The target was the metallothiol transferase FosB from Alkalicoccobacillus, a member of an enzyme family known for inactivating the antibiotic fosfomycin.

Target sequence, possibly a single domain: MIQGLGHITFSVTNMARSVRFYQAILGASPTVHGEKTAYFEVAGLWIALNLEDGIPRKDIYDSYTHVAFSVRSQDLTRLRLLLESIDADILPGRNRSVEGEGDSIYFRDPDGHLLEFHTGNITQRKEHYKKTNPSLLTNFND

Starting nanobody (VHH): QVQLVESGGGLVQVGGSLRLSCVVSGSIRSLNLVGWYRQAPGKRREMVADIDFKRDIKYAGSVKGRFTISRDNAKKTSYLQMNNVKPEDTGVYYCRLQNKKEYWGQGTQVTVSS

The two are predicted to dock like this:
Amino acid sequence: MIQGLGHITFSVTNMARSVRFYQAILGASPTVHGEKTAYFEVAGLWIALNLEDGIPRKDIYDSYTHVAFSVRSQDLTRLRLLLESIDADILPGRNRSVEGEGDSIYFRDPDGHLLEFHTGNITQRKEHYKKTNPSLLTNFND
Amino acid sequence: QVQLVESGGGLVQVGGSLRLSCVVSGSIRSLNLVGWYRQAPGKRREMVADIDFKRDIKYAGSVKGRFTISRDNAKKTSYLQMNNVKPEDTGVYYCRLQNKKEYWGQGTQVTVSS
Repeated sequence: MIQGLGHITFSVTNMARSVRFYQAILGASPTVHGEKTAYFEVAGLWIALNLEDGIPRKDIYDSYTHVAFSVRSQDLTRLRLLLESIDADILPGRNRSVEGEGDSIYFRDPDGHLLEFHTGNITQRKEHYKKTNPSLLTNFND
Repeated sequence: QVQLVESGGGLVQVGGSLRLSCVVSGSIRSLNLVGWYRQAPGKRREMVADIDFKRDIKYAGSVKGRFTISRDNAKKTSYLQMNNVKPEDTGVYYCRLQNKKEYWGQGTQVTVSS
């Protein structure tokens, strides 16, 4: 049986550049760092970077596939300033979440992987849908 | 160099329909926020509709229910379907891309005649 999320691996084209980026956004130095591999251990997460040259990157930019890091609401302004300070590709959001969905900052890593700082959680999201669009919930009658 | 090219403008009768297209070319990797703006003679340029990378859509109140924005990421294209057009829809329609930088098209004229 699955015990949990083991790790997430990002394919990167420039290890030094990506280590600088992830060190900044995670607030930690890598615990494993070589030429082709870097690991970060933060908040119970194992984030891995693997060096890969010469692979197409277009589909990464076209996809909504992303990783969200949970953050506290009071930290969002500081995190946005952090992202600006490293000249990150912050995506323009036009939405503030409605009550119950949390707030988000979306941004890309240097290789186009979509990332998110998000303040909501799944319980909160499901309670919101109960009120606004219950047809999305599958088995929550009982 | 990034270019935005609008097409599909022209003359349309009141109550008719028109479809605008905006093709983004050059060294652009993604369409983060794509929108349509318009400017009538003697008026400020105003937002008509936009659609972000999550496909969340915003419309100006004056066009909601009549216009539909969409995007095709593979073709780097945004569309504005204009239905039930009114004389006040007359103006130059501009495509806007907001990535890290902001980019604008040259505009396409839409003229609604009675």

The site comprised the target's helical Y61 and D62, strand residues Y106, R108 and L114, and loop residues Y64, D87, A88, D89, L91, P92 and R94. Numbering runs sequentially along each chain, without an antibody scheme. All structures here were modeled, so every effect on binding is a prediction and not a measurement. Each design was built on, and compared with, the best so far, called the incumbent.

The first swap was I51T in the binder's CDR2, where isoleucine only grazed target R94. It was predicted to impair binding severely. No reliable binding mode emerged, and so slight a contact did not explain why.

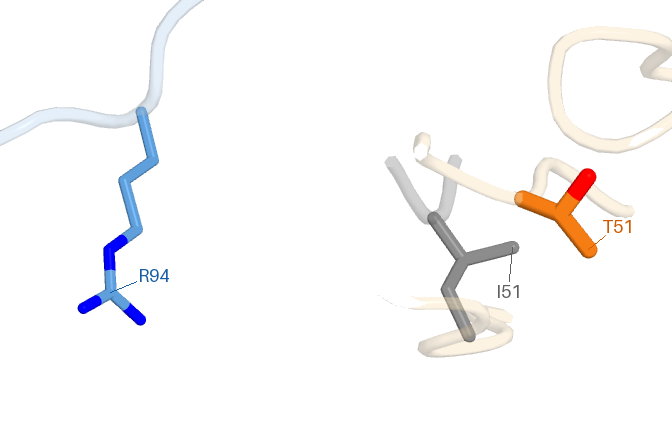
I51T near target R94, with the old side chain gray, the new one orange and target residues blue. These views use one predicted model apiece and draw its polar contacts as dashes; a bond that most other predictions lack is treated as absent in the text.

In CDR1, N32H came with L33I. Binder N32 lay against target L91 and P92, and L33 against P92. The predicted effect was negative. Both replacements kept those contacts, but binder K100 lost its hydrogen bond to the backbone of target D87, perhaps through a small shift of the nanobody.

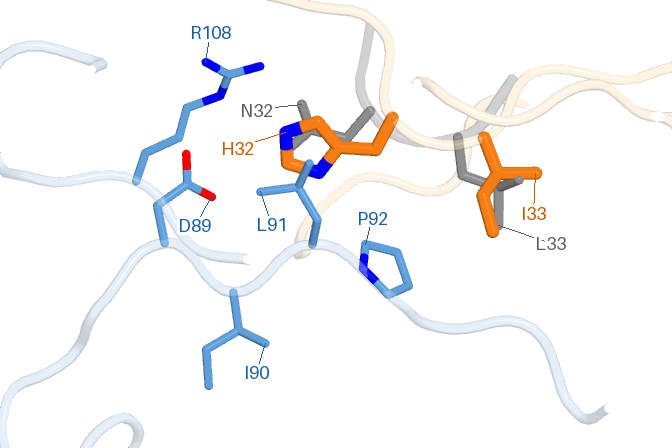
N32H and L33I beside target D89, L91, P92 and R108.

D52H and F53Y changed neighbors in CDR2. Binder D52 brushed target R94, while F53 nestled among target Y64, L91, Y106 and L114. The calculation strongly disfavored the pair and gave no dependable complex. The lost charge or the added hydroxyl could have been responsible.

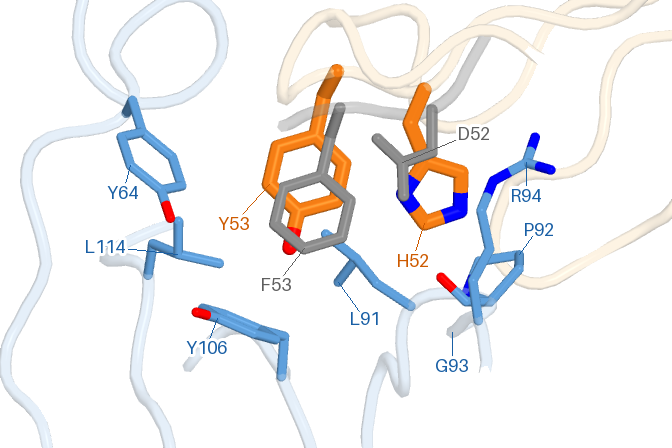
D52H and F53Y with target Y64, L91, R94, Y106 and L114.

D52R reversed the charge of that same aspartate at the edge of target R94. This was expected to hurt badly, and the binder could not be placed with confidence. A long cation beside an arginine was plausibly both repelled and crowded.

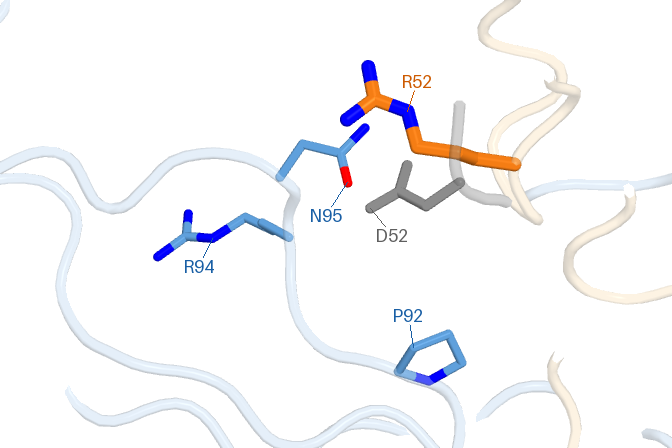
D52R near target P92, R94 and N95.

The next design combined F53M, at the ring lodged in the target's hydrophobic patch, with I57W, at a CDR2 residue that skimmed target R94. It was predicted to be highly damaging. Without a credible complex, the lost ring and the added bulk could not be judged separately.

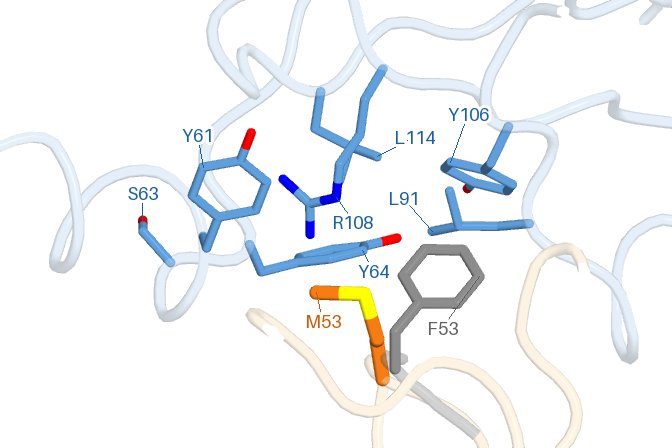
F53M among target Y64, L91, Y106 and L114.

F53D, made alone, put a carboxylate where phenylalanine had met target Y64, L91, Y106 and L114. The predicted effect was strongly negative, with no trustworthy binding mode. Aspartate probably could not fill the space, and shedding its water among nonpolar groups would be costly.

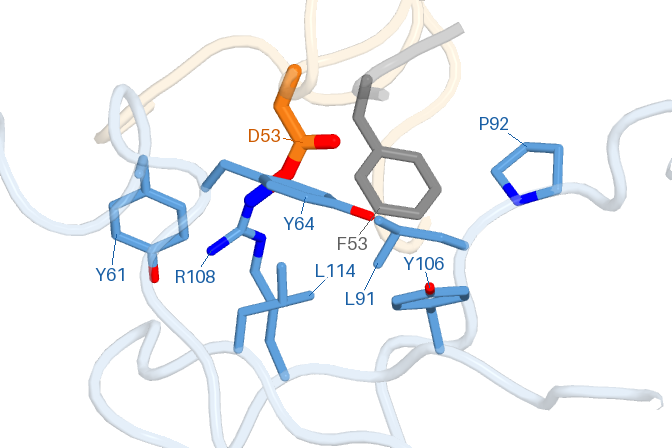
F53D facing target Y64, L91, Y106 and L114.

N32D and D52E altered the binder's asparagine on target L91 and P92 and its aspartate bordering target R94. Together they were predicted to be tolerated, with little net change, and the incumbent stayed. D32 kept P92 and formed a salt bridge with target R108, though near the like-charged target D89. E52 lay along target G93 and R94, bonding to both the backbone and the charged end of R94. Binder D56, however, lost its backbone hydrogen bond to R94, so gains and losses may have canceled.

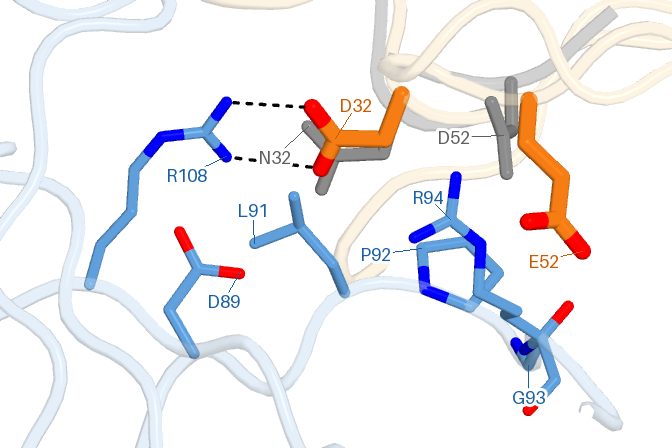
N32D and D52E with target D89, P92, G93, R94 and R108.

N32I and F53V placed branched hydrocarbon side chains at two binder positions that had both touched target L91. Binding was predicted to be greatly impaired, and no convincing complex formed. Valine was probably too small to replace the ring, although its effect was not isolated.

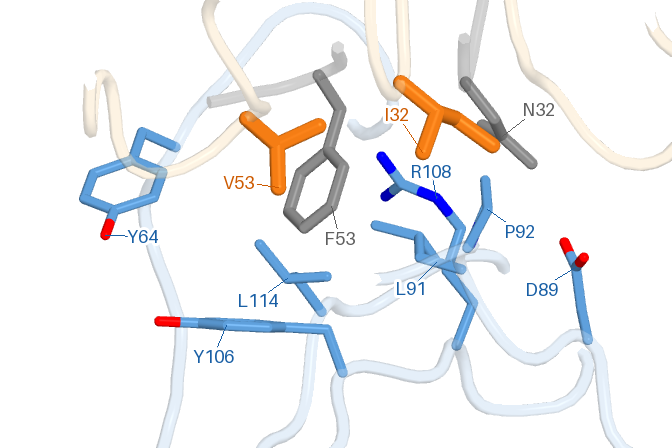
N32I and F53V near target Y64, L91, P92, Y106 and L114.

N32D was then tried by itself, changing the amide against target L91 and P92 to an acid of similar shape. This swap was predicted to improve binding, and the design became the incumbent. D32 retained both contacts but sat near target D89, so the contacts did not explain the gain. Attraction to target R108 may have contributed, though no salt bridge appeared here. In hindsight, D52E seemed to have offset this benefit.

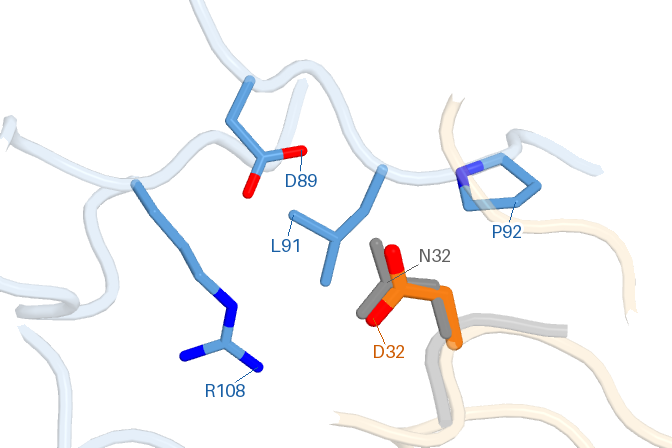
N32D beside target D89, L91, P92 and R108.

With D32 carried forward, F53L exchanged the ring on target Y64, L91, Y106 and L114 for a smaller hydrophobic group. The calculation disfavored it heavily. Leucine made only glancing contacts, and binder K54 lost its hold on target Y106. A new salt bridge from binder D32 to target R108 did not compensate. The patch apparently needed the size and flat face of phenylalanine as well as its hydrophobicity.

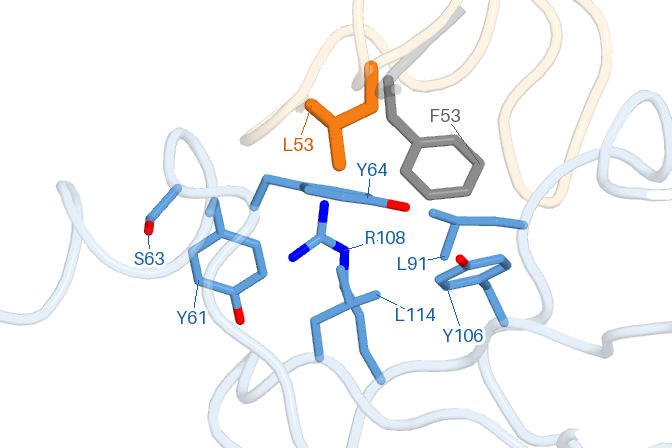
F53L with target Y61, Y64, L91, Y106, R108 and L114.

D56W was paired with R96D. Binder D56 in CDR2 made a backbone hydrogen bond with target R94, whereas binder R96 in CDR3 had no lasting target contact. The pair was expected to hurt severely and yielded no reliable complex. Tryptophan may have crowded the target loop, or the charge reversal may have disturbed the nanobody itself.

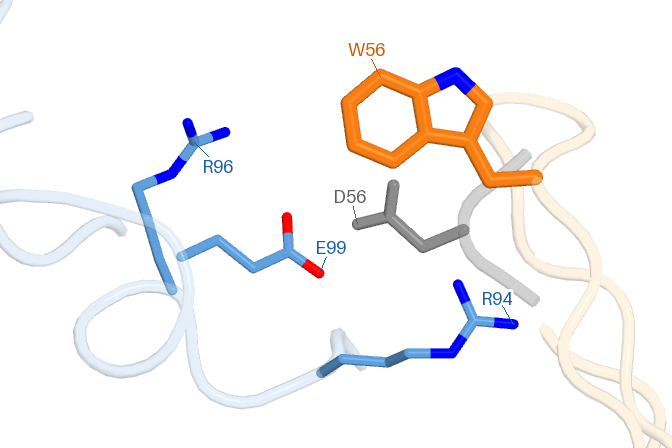
D56W near the target's R94, R96 and E99.

S30Y and K100D followed. Binder S30 in CDR1 rested on target Y61, and K100 in CDR3 held target D87 by a salt bridge and a hydrogen bond to its backbone. This design was predicted to be damaging. Y30 reached target Y61, D89 and L91, hydrogen-bonding to D89, but D100 made no persistent contact. Binder D32 and L33 left target P92, while D32 and D52 found the backbone of target G93 and R94, respectively. The new contacts apparently did not repay the lost ones.

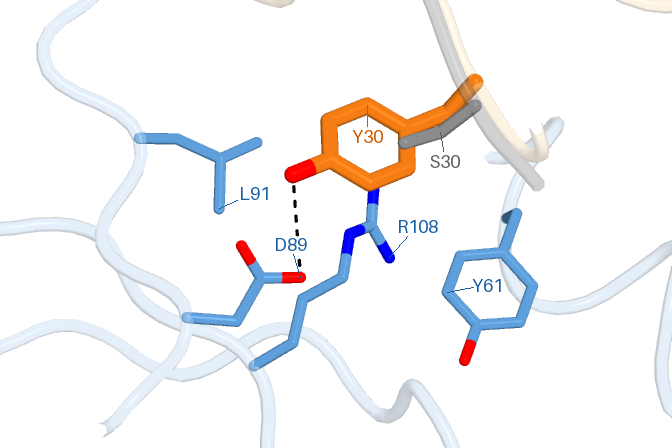
S30Y beside target Y61, D89, L91 and R108.

R29A and D50R replaced the binder's CDR1 arginine, which lay on and hydrogen-bonded to target Y61, and a CDR2 aspartate that formed a salt bridge with target R94. The predicted effect was negative. A29 still touched Y61, but R50 set a positive charge near R94, and binder D52 lost the salt bridge it made there in the incumbent. Binder framework residue N73 also lost its hydrogen bond to the backbone of target D62, although binder D32 gained a salt bridge to target R108. Repulsion at R94 was a likely, but not isolated, cause.

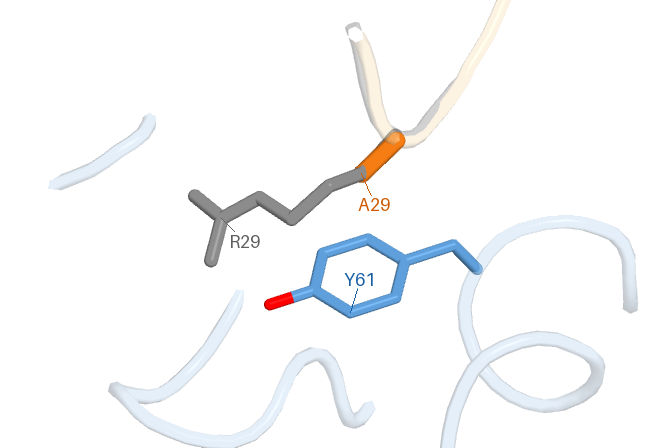
R29A next to target Y61.

I51W enlarged the binder's isoleucine on the fringe of target R94. It was predicted to impair binding sharply, leaving no credible placement. Since the smaller threonine had fared similarly, I51 may have served to support the shape of CDR2.

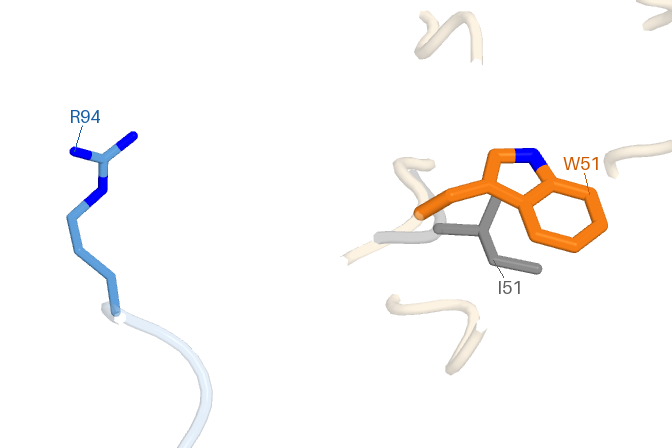
I51W near target R94.

D52W and F53D replaced the binder's aspartate paired with target R94 and its ring in the hydrophobic patch. The calculation was strongly against this design and found no dependable complex. F53D had done as poorly alone, so little could be learned about W52.

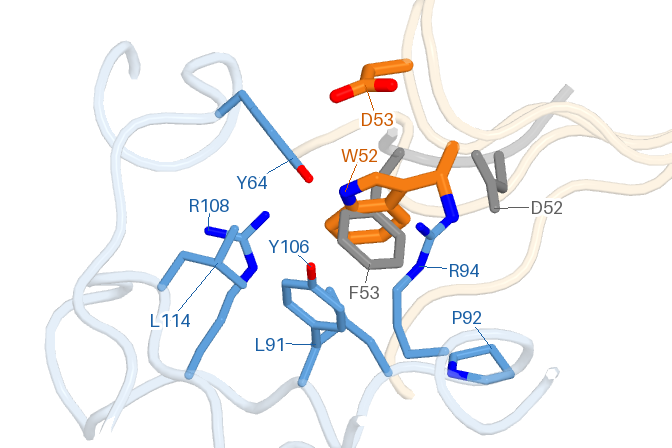
D52W and F53D with target Y64, L91, R94, Y106 and L114.

R29K came with K58E. Binder R29 lay on target Y61 and hydrogen-bonded to it, while binder K58 in CDR2 only brushed target R94 in the incumbent. The pair was predicted to be advantageous and became the new incumbent. K29 stayed on Y61 without the hydrogen bond. E58 lay against R94 and formed a salt bridge with it, while binder D52 gave up its packing there but kept its salt bridge. Turning a like charge into a partner for R94 probably helped, though neither swap was tested alone.

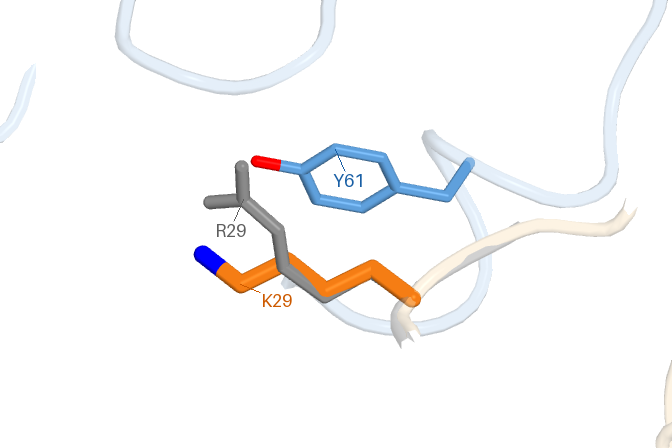
R29K next to target Y61.

That design, carrying R29K, N32D and K58E, was the best overall. It was predicted to bind far better than the start, with moderate confidence in the modeled interface.

Final sequence: QVQLVESGGGLVQVGGSLRLSCVVSGSIKSLDLVGWYRQAPGKRREMVADIDFKRDIEYAGSVKGRFTISRDNAKKTSYLQMNNVKPEDTGVYYCRLQNKKEYWGQGTQVTVSS

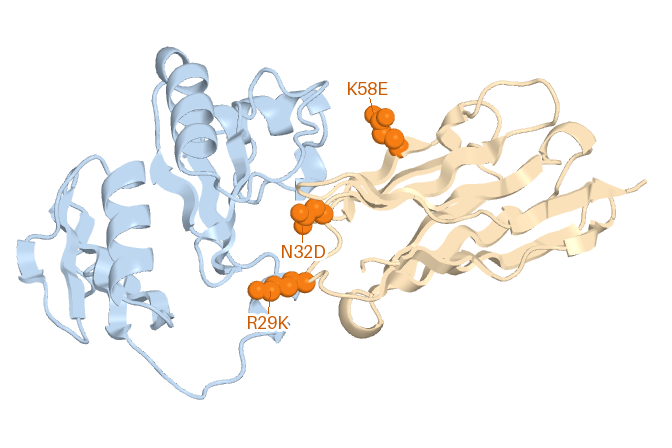
The final complex, with the target pale blue, the binder pale orange and side chains that differ from the start as orange spheres.

Overall, the predictions favored a binder with phenylalanine at 53, set against target Y64, L91, Y106 and L114, and with acidic side chains at 50, 52 and 58 around target R94, alongside the backbone hydrogen bond from binder D56. They also favored aspartate at binder position 32, on target L91 and P92. The best model held target D87 with binder K100, target D62 with binder N73 and K76, and target Y61 with a lysine at 29. The calculations argued against replacing the binder's F53 or I51, bringing positive charge near target R94, and, less certainly because those swaps came in pairs, adding bulky rings at binder positions 52, 56 or 57 or an acid at 100.